The starting design is a 120-residue nanobody, modelled against a tail protein, possibly just one domain of it.

Target sequence: MSNETDNVITLETPIKRGEQLINSVTLMKPNAGTLRGLSLASVANADVDALIKVLPRITSPSLTEQEVGALDLVDMVALAGKVVGFLSPASAQ

Starting nanobody: QVQLQESGGGLVQAGGSLRLSCAASGSTSGILVMGWYRQAPGKQRELVAAILVTGSTFYANSVKGRFTISRDNAANTVYLQMNSLKPEDTAVYYCNVQRRLPSGSFKNYWGQGTQVTVSS

Co-folded model of the target and the binder:
């Protein structure tokens, strides 16, 4: 099954890395180890500081904290929604 | 399909207030984010405020302290209270809903927009 492509977010403002542009990122579902050193409540509530720490761990290509902190707000909100979605039961649909 | 019904725009003097409403109907399960965007003539559309299903809120720096986003979860309705309005807040305001489909796909729905005009 190819449901992993459903976790791709196309950035409204691509991230520039030298000559390359990052136009999209894939979010990977976090596990407990992914959240080590972070407050689960802060991540689940989409706190910006928590998102800056967790998104580098769950994005492909892996974003830096600096890149996450510089995201256009539209893109940050889109990523935050996905993070919250991973932490919600699928049956809530 | 999610259908969005916006209301509350209009003409107001600088320093005044308006309250925008947007009700979501149809397939409303899986709504993760509800928000307001605006676009002034000749400018790019920008996010004004968003509220996540968790209640967490995000605001553009230009509106912090003046605008408040809130939602009524039972009615799937998002509100934007706009206080201390300035002429630079003049724009078409759009409601946006981001929904997670059962497949895990991410989909955005947009309202038709409501004009807010702030006279000096």

Residues are numbered sequentially along each chain, not by an antibody scheme. All structures and binding effects here are computed rather than measured.

The nanobody lies against a helical face of the target. Its framework Leu47 and CDR2 residues Ala50, Leu52, Thr54 and Phe58 together cover target Leu73, Val74, Val77, Ala80 and Val84. In CDR1, Ser29 and Leu32 rest against target Gln93 and Gly85. Binder Ser56, Arg100 and Ser105 hydrogen-bond to the target's Asn45 backbone, Gly85 backbone and Asp6, respectively. Each step makes swaps in the nanobody and is compared with the current lead, initially this design.

Step 1 makes p.Leu52Val + p.Gln98Met + p.Phe106Leu, and the modelled interface improves. In CDR2, the shorter Val52 keeps target Val84 and trades Ala80 for Ala46. In CDR3, Met98 only grazes target Ala78 and Gly81, while Leu106 settles against Lys82, which the phenylalanine hardly reached. Binder Thr54 leaves target Val84 and bonds to the Ala44 backbone, and binder Ser56 gains target Ala46. The aliphatic side chains may fit this surface more closely, though the credit cannot be divided. All three carry forward.

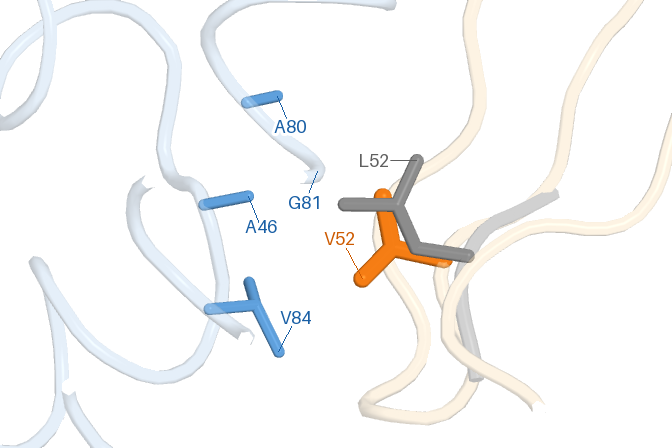
The p.Leu52Val swap near target Ala46, Ala80 and Val84, with the old side chain gray, the new one orange and target residues blue. These views use one predicted model apiece and draw its polar contacts as dashes; the discussion ignores those that don't recur across predictions.

Step 2, p.Val33Tyr + p.Ser56Met, is expected to hurt badly. The variant has no dependable placement, so its contacts are unknown. Binder Val33 sat at the edge of contact with target Val77 and Gly81, where a tyrosine may find too little room. Methionine also lacks the hydroxyl of Ser56, a residue that bonded to the target's Asn45 backbone. The current lead stands.

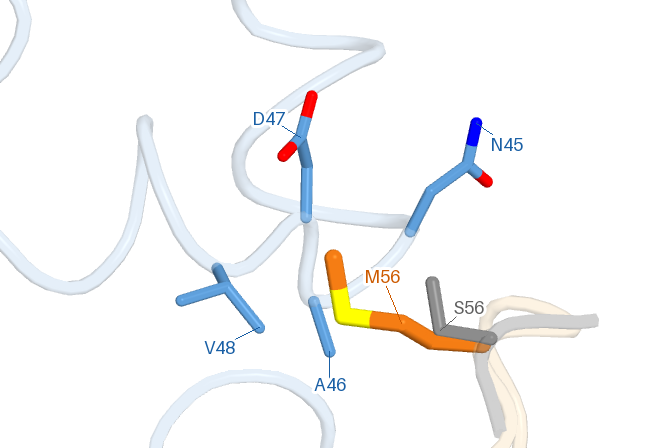
The p.Ser56Met swap, laid onto the earlier pose, near target Asn45 and Ala46.

For step 3, p.Ser29Leu + p.Phe58Tyr, the predicted effect is neutral. Binder position 29 remains peripheral, just brushing target Gln93. Tyr58 keeps target Val48, Leu73 and Val77 and adds a hydrogen bond to the Ala46 backbone, but gives up Met76 and Ala80. Binder Ser56 also loses its contact with target Ala46. The new bond may simply offset the lost packing. Neither swap is kept.

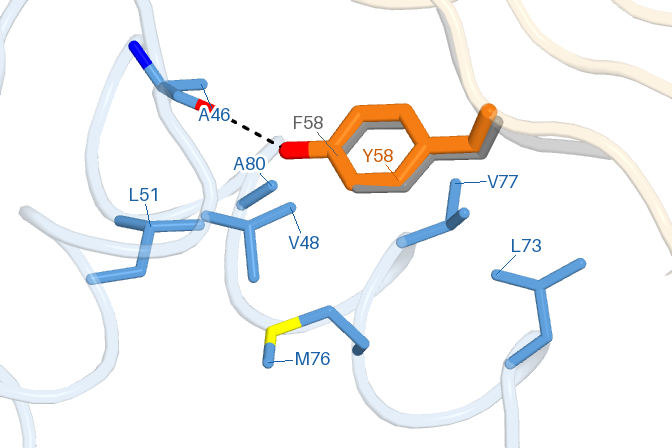
The p.Phe58Tyr swap among target Ala46, Val48, Leu73, Met76, Val77 and Ala80.

Step 4 brings p.Leu32Ile + p.Tyr59Ser, and the modelled interface is essentially unchanged. The CDR1 isoleucine rests on target Gly81 instead of Gly85, one helical turn away. Glycines leave a helix backbone exposed, and either isomer can plausibly cover such a spot. Binder position 59 only skims target Leu73, with or without its ring. The current lead stays.

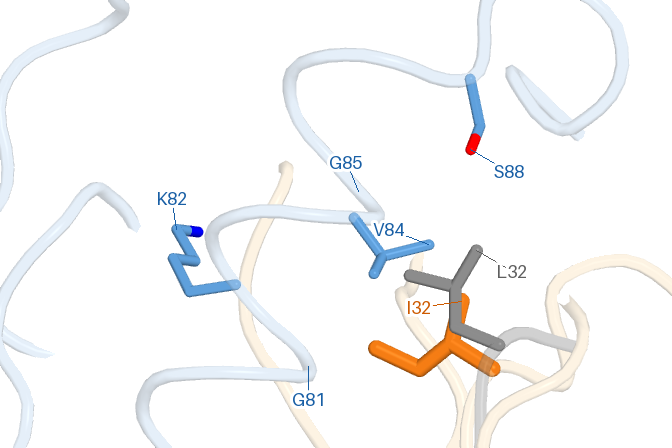
The p.Leu32Ile swap beside target Gly81, Lys82 and Gly85.

In step 5, p.Ser56Trp + p.Leu101Gln is inferior by the score, and its position on the target is uncertain. Binder Leu101 had no consistent contact to lose, so suspicion falls on position 56. A rigid indole may be hard to accommodate where the serine met target Asn45 and Ala46, although an effect of Gln101 on CDR3 remains possible. Both swaps are dropped.

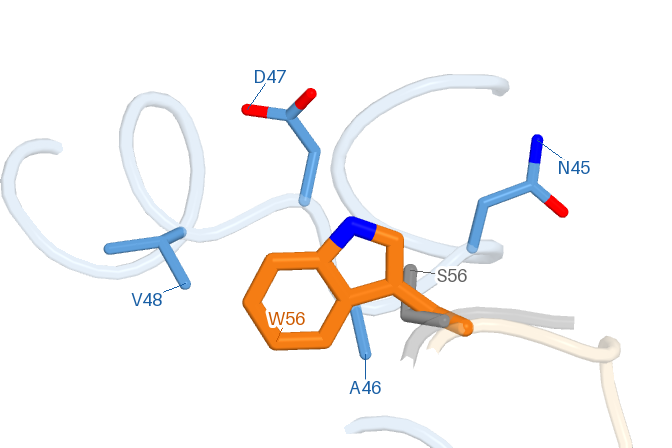
The p.Ser56Trp swap near target Asn45, Ala46 and Asp47.

The predicted effect of step 6, p.Ser56Phe + p.Ser105Leu, is negative, and no trustworthy pose emerges. Both binder serines made hydrogen bonds, Ser56 to the target's Asn45 backbone and Ser105 to its Asp6. Neither replacement side chain can form one, which could explain the decline. The current lead is retained.

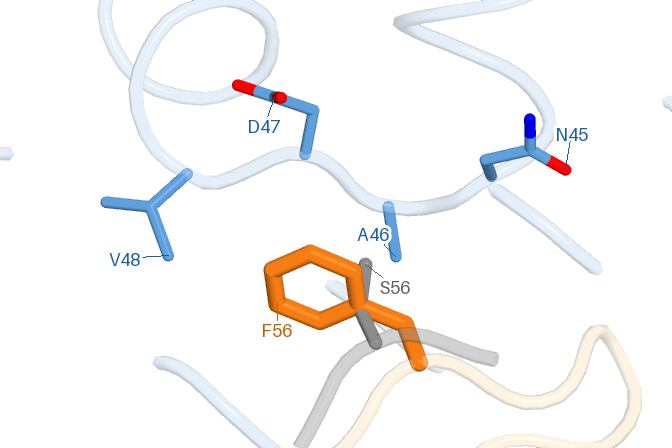
The p.Ser56Phe swap beside target Asn45, Ala46 and Val48.

Step 7, p.Ser29Tyr + p.Gly104Arg, is about level by the score. Binder Tyr29 makes only glancing contact with target Ser91. In CDR3, Gly104 lay at the fringe of target Asp6, but the arginine forms no salt bridge there and instead approaches target Lys29, a like charge. Neither larger side chain finds a useful partner, and neither is adopted.

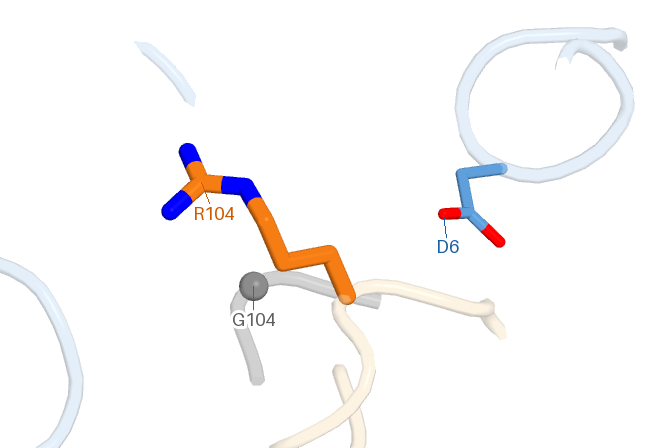
The p.Gly104Arg swap with target Asp6.

With p.Thr54Ser + p.Phe58Glu + p.Tyr59Phe in step 8, the modelled interface deteriorates and the pose becomes unreliable. Binder Phe58 covered target Val48, Leu73, Met76, Val77 and Ala80. Burying a carboxylate in that nonpolar patch should be costly, making Glu58 the likeliest cause. The other swaps are milder: Ser54 retains a hydroxyl where threonine bonded to the target's Ala44 and Asn45 backbone, and position 59 is marginal. All are discarded.

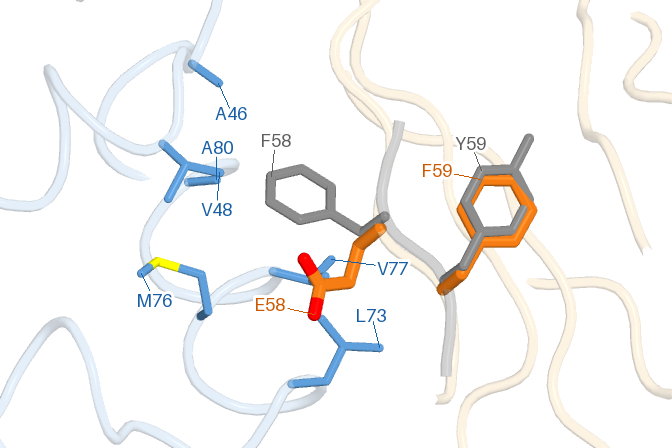
The p.Phe58Glu + p.Tyr59Phe swaps, laid onto the earlier pose, near target Val48, Leu73 and Val77.

Step 9, p.Val53Ile + p.Arg100Glu, is expected to help greatly. Binder Val53 had no stable contact, whereas the longer isoleucine reaches target Val84. Arg100 bonded to the target backbone at Gly85, Ser88 and Pro89; Glu100 instead forms a salt bridge with target Lys82. The pose shifts, bringing binder Leu106 onto target Ile9 and Ala78 while binder Val52 leaves target Ala46. Charge pairing and added nonpolar packing both plausibly contribute, and neither is tested alone. This becomes the current lead.

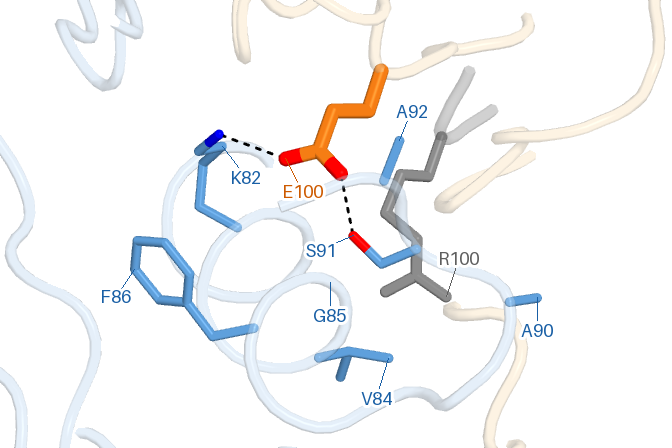
The p.Arg100Glu swap with target Lys82, Val84 and Gly85.

Step 10 introduces p.Phe58His + p.Pro102Gln, with a strongly negative predicted effect. Of the patch beneath binder Phe58, now target Val48, Leu73, Val77 and Ala80, histidine retains only Val77. Its smaller, more polar ring seems a poor cover, and a new bond from binder Ser56 to the target's Ala46 backbone does not compensate. Binder position 102 has no lasting contact either way, though losing proline might loosen CDR3. The pair is set aside.

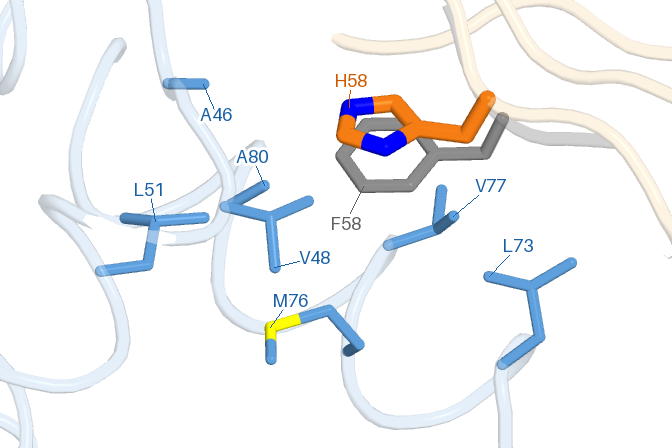
The p.Phe58His swap among target Val48, Leu73, Val77 and Ala80.

Step 11, p.Ile53Val + p.Met98Phe + p.Glu100Phe, is far inferior by the score, with no convincing placement. It shortens the binder side chain that reached target Val84 and removes the charge that paired with target Lys82. It also puts a stiff ring where flexible Met98 lay on target Val77 and Ala78. Any of these could matter, and the current lead holds.

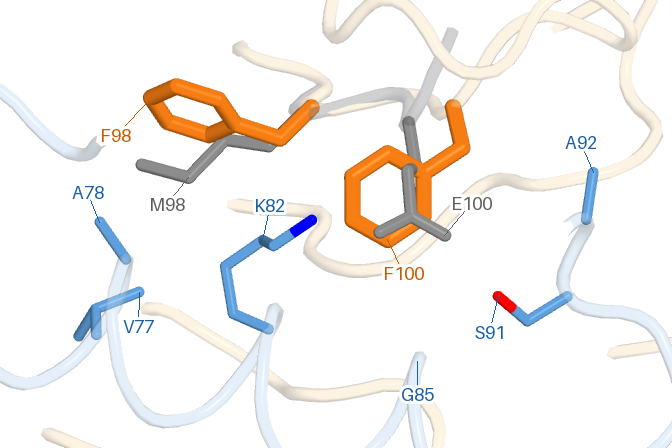
The p.Met98Phe + p.Glu100Phe swaps, laid onto the earlier pose, near target Val77, Ala78 and Lys82.

Under p.Met98Trp + p.Leu106Trp in step 12, the modelled interface deteriorates sharply, and the nanobody cannot be placed with confidence. Both original CDR3 residues touched target Ala78, with Met98 also on Val77 and Leu106 on Ile9 and Lys82. Two tryptophans probably overcrowd this shared space. Neither goes forward.

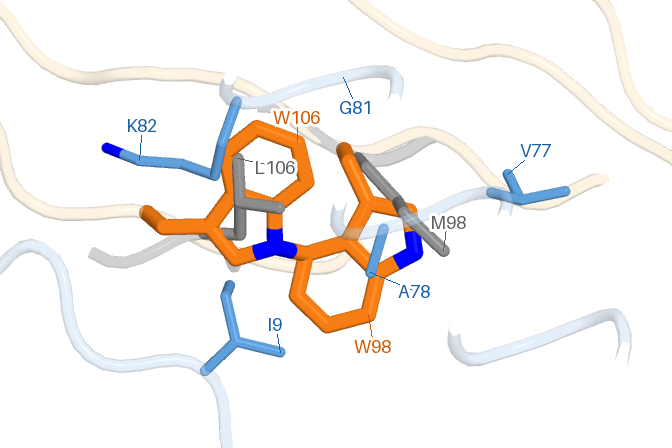
The p.Met98Trp + p.Leu106Trp swaps, laid onto the earlier pose, near target Ile9, Ala78 and Lys82.

The predicted effect of step 13, p.Ser56Arg + p.Ser103Thr, is positive. Binder Arg56 preserves the hydrogen bond to the target's Asn45 backbone and adds packing on Ala46. Size alone therefore seems not to explain the earlier results at position 56; arginine combines flexibility with a polar tip. In CDR3, the main-chain hydrogen bond of position 103 moves from target Asp6 to Asn7. Either swap may supply the gain, and both join the current lead.

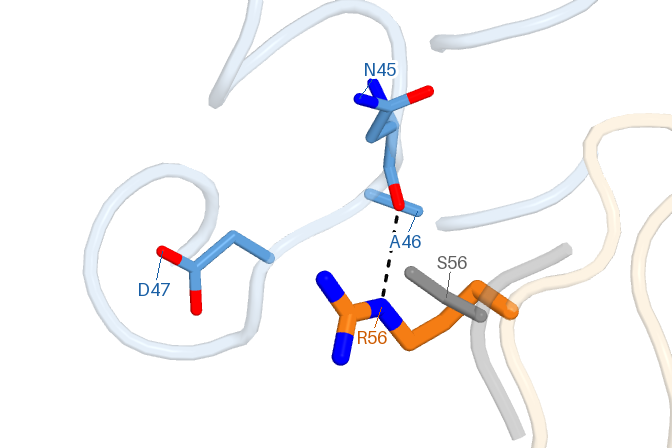
The p.Ser56Arg swap beside target Asn45, Ala46 and Asp47.

Step 14, p.Tyr59Leu + p.Ser105Ile, is expected to hurt considerably. Binder position 59 stays marginal to target Leu73. Ser105 bonded to the backbone of Val8, in a target strand, whereas Ile105 merely leans on Asp6. Binder Thr103 loses its bond to target Asn7, framework Tyr37 leaves target Val74, and binder Leu32 slips from target Lys82 toward Gly85. The serine may help hold CDR3 in register. The swaps are not kept.

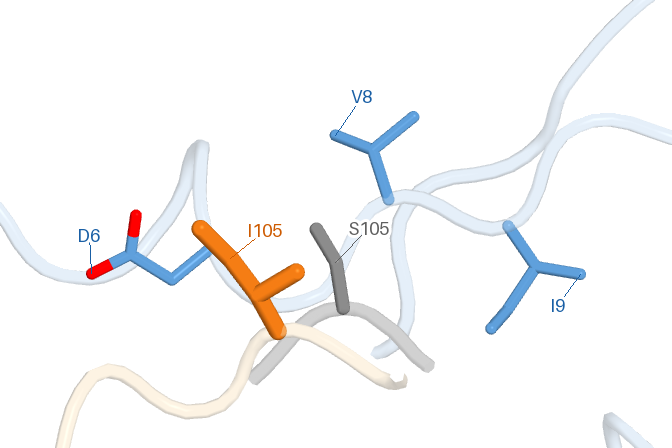
The p.Ser105Ile swap near target Asp6, Val8 and Ile9.

In step 15, p.Ala50Met + p.Leu106Gln proves much inferior by the score and yields no reliable arrangement. Binder Ala50 sits directly against target Val77, probably leaving little space for methionine. Gln106 would bring a polar amide to the site where leucine covered target Ile9 and Ala78. Crowding, lost nonpolar contact or both may be responsible. The current lead remains.

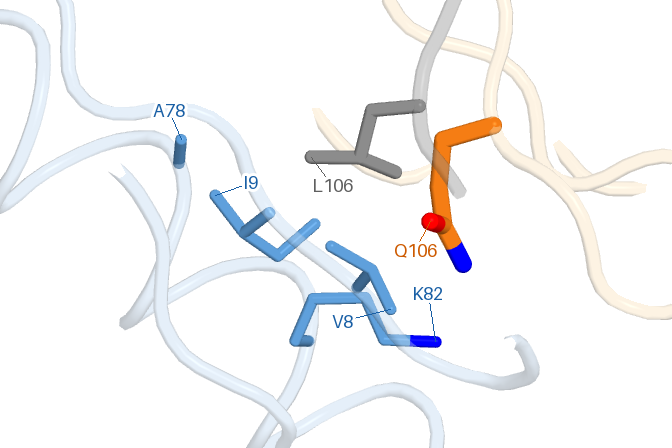
The p.Leu106Gln swap, laid onto the earlier pose, near target Ile9, Ala78 and Lys82.

Step 16 combines p.Leu32Phe + p.Ile53Thr + p.Leu106Trp, and the predicted effect is severely negative, leaving the pose unresolved. Aromatic rings replace the binder leucines on either side of target Lys82, and a polar threonine replaces the isoleucine on target Val84. Trp106 again accompanies a large decline, which suggests a poor fit without isolating it. None is retained.

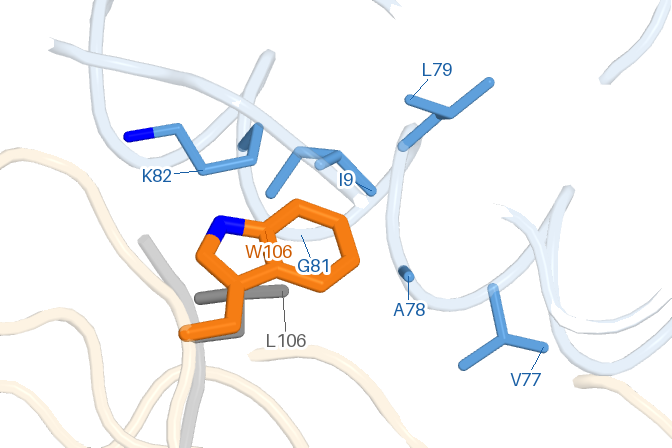
The p.Leu106Trp swap, laid onto the earlier pose, near target Ile9, Ala78 and Lys82.

With step 17, p.Leu32Gln + p.Val33Leu + p.Leu106Met, the modelled interface deteriorates markedly, and no pose is credible. Gln32 makes the binder's contact with target Gly81 and Lys82 polar, while Leu33 adds bulk against target Val77. Met106 stays nonpolar but lacks leucine's branch. Shape may matter alongside hydrophobicity, though the three effects cannot be separated. The current lead is unchanged.

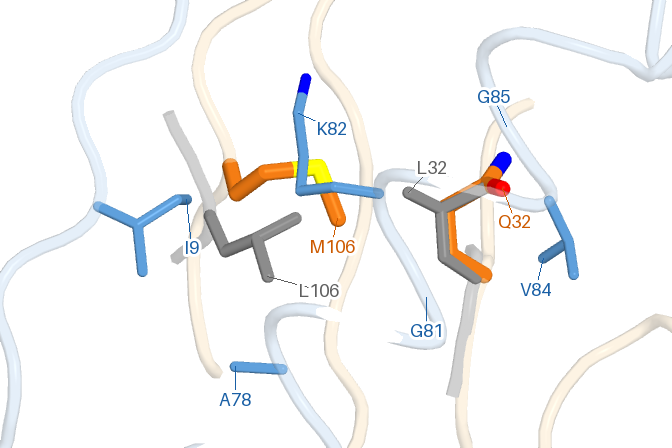
The p.Leu32Gln + p.Leu106Met swaps, laid onto the earlier pose, near target Ile9, Gly81 and Lys82.

Step 18, p.Gly30Phe + p.Arg56Ile + p.Ser105Asn, is expected to hurt. Binder Phe30 gains a contact with target Ala92, and Asn105 bonds to the target backbone at Thr5 and Asn7 as well as Val8. However, Ile56 only rests on target Asn45, losing the hydrogen bond and the Ala46 contact. Binder Ile53 leaves target Val84, and binder Leu32 exchanges target Lys82 for Gly85. The gains at the edge apparently do not repay these losses, and the variant is dropped.

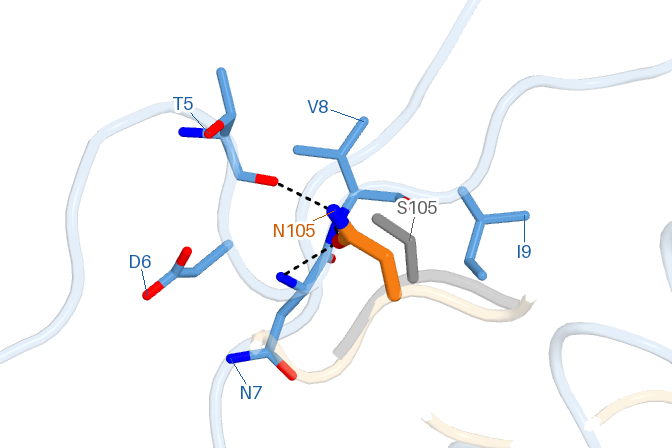
The p.Ser105Asn swap with target Thr5, Asn7 and Val8.

The best design overall comes from step 13 and carries p.Leu52Val + p.Val53Ile + p.Ser56Arg + p.Gln98Met + p.Arg100Glu + p.Ser103Thr + p.Phe106Leu. It is far superior to the start by the score, and its interface is predicted with confidence.

Final nanobody: QVQLQESGGGLVQAGGSLRLSCAASGSTSGILVMGWYRQAPGKQRELVAAIVITGRTFYANSVKGRFTISRDNAANTVYLQMNSLKPEDTAVYYCNVMRELPTGSLKNYWGQGTQVTVSS

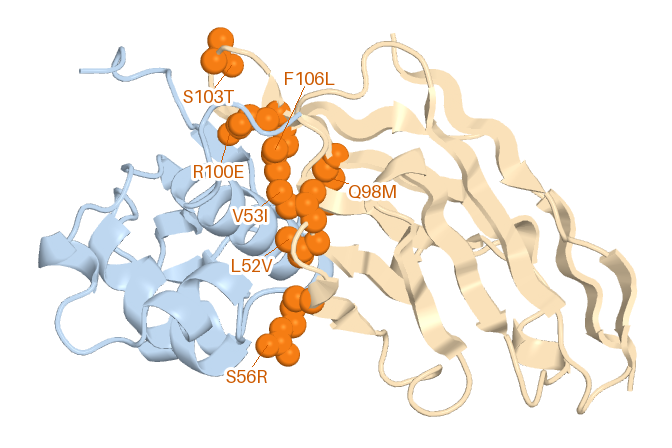
The whole final complex, with the target pale blue, the nanobody pale orange and side chains that differ from the start as orange spheres.

The predictions favor close nonpolar cover of the target's helical face from Leu73 to Val84. Binder position 58 wants a large aromatic ring, phenylalanine or tyrosine, over target Val48, Leu73 and Val77. Framework Tyr37 and Leu47 cover target Val74, compact Val33 and Ala50 meet target Val77, and binder Val52, Ile53 and Thr54 gather around target Val84. Medium aliphatic side chains suit the rest: leucine or isoleucine at binder position 32, with Met98 and Leu106 against target Ala78.

Around this core, they favor a few well-placed polar groups: binder Glu100 opposite target Lys82, Arg56 at the target's Asn45 backbone, and Thr103 and Ser105 along the target's Asn7 and Val8 backbone. Binder positions 29 and 59 appear to offer little. Since every swap had company, the cautions are inferences. Avoid charged or small polar rings and side chains at binder position 58, added bulk at 33 and 50, large aromatics at 32, 98 and 106, polar residues at 32, 53 and 106, and hydrophobic replacements at 56, 100 and 105.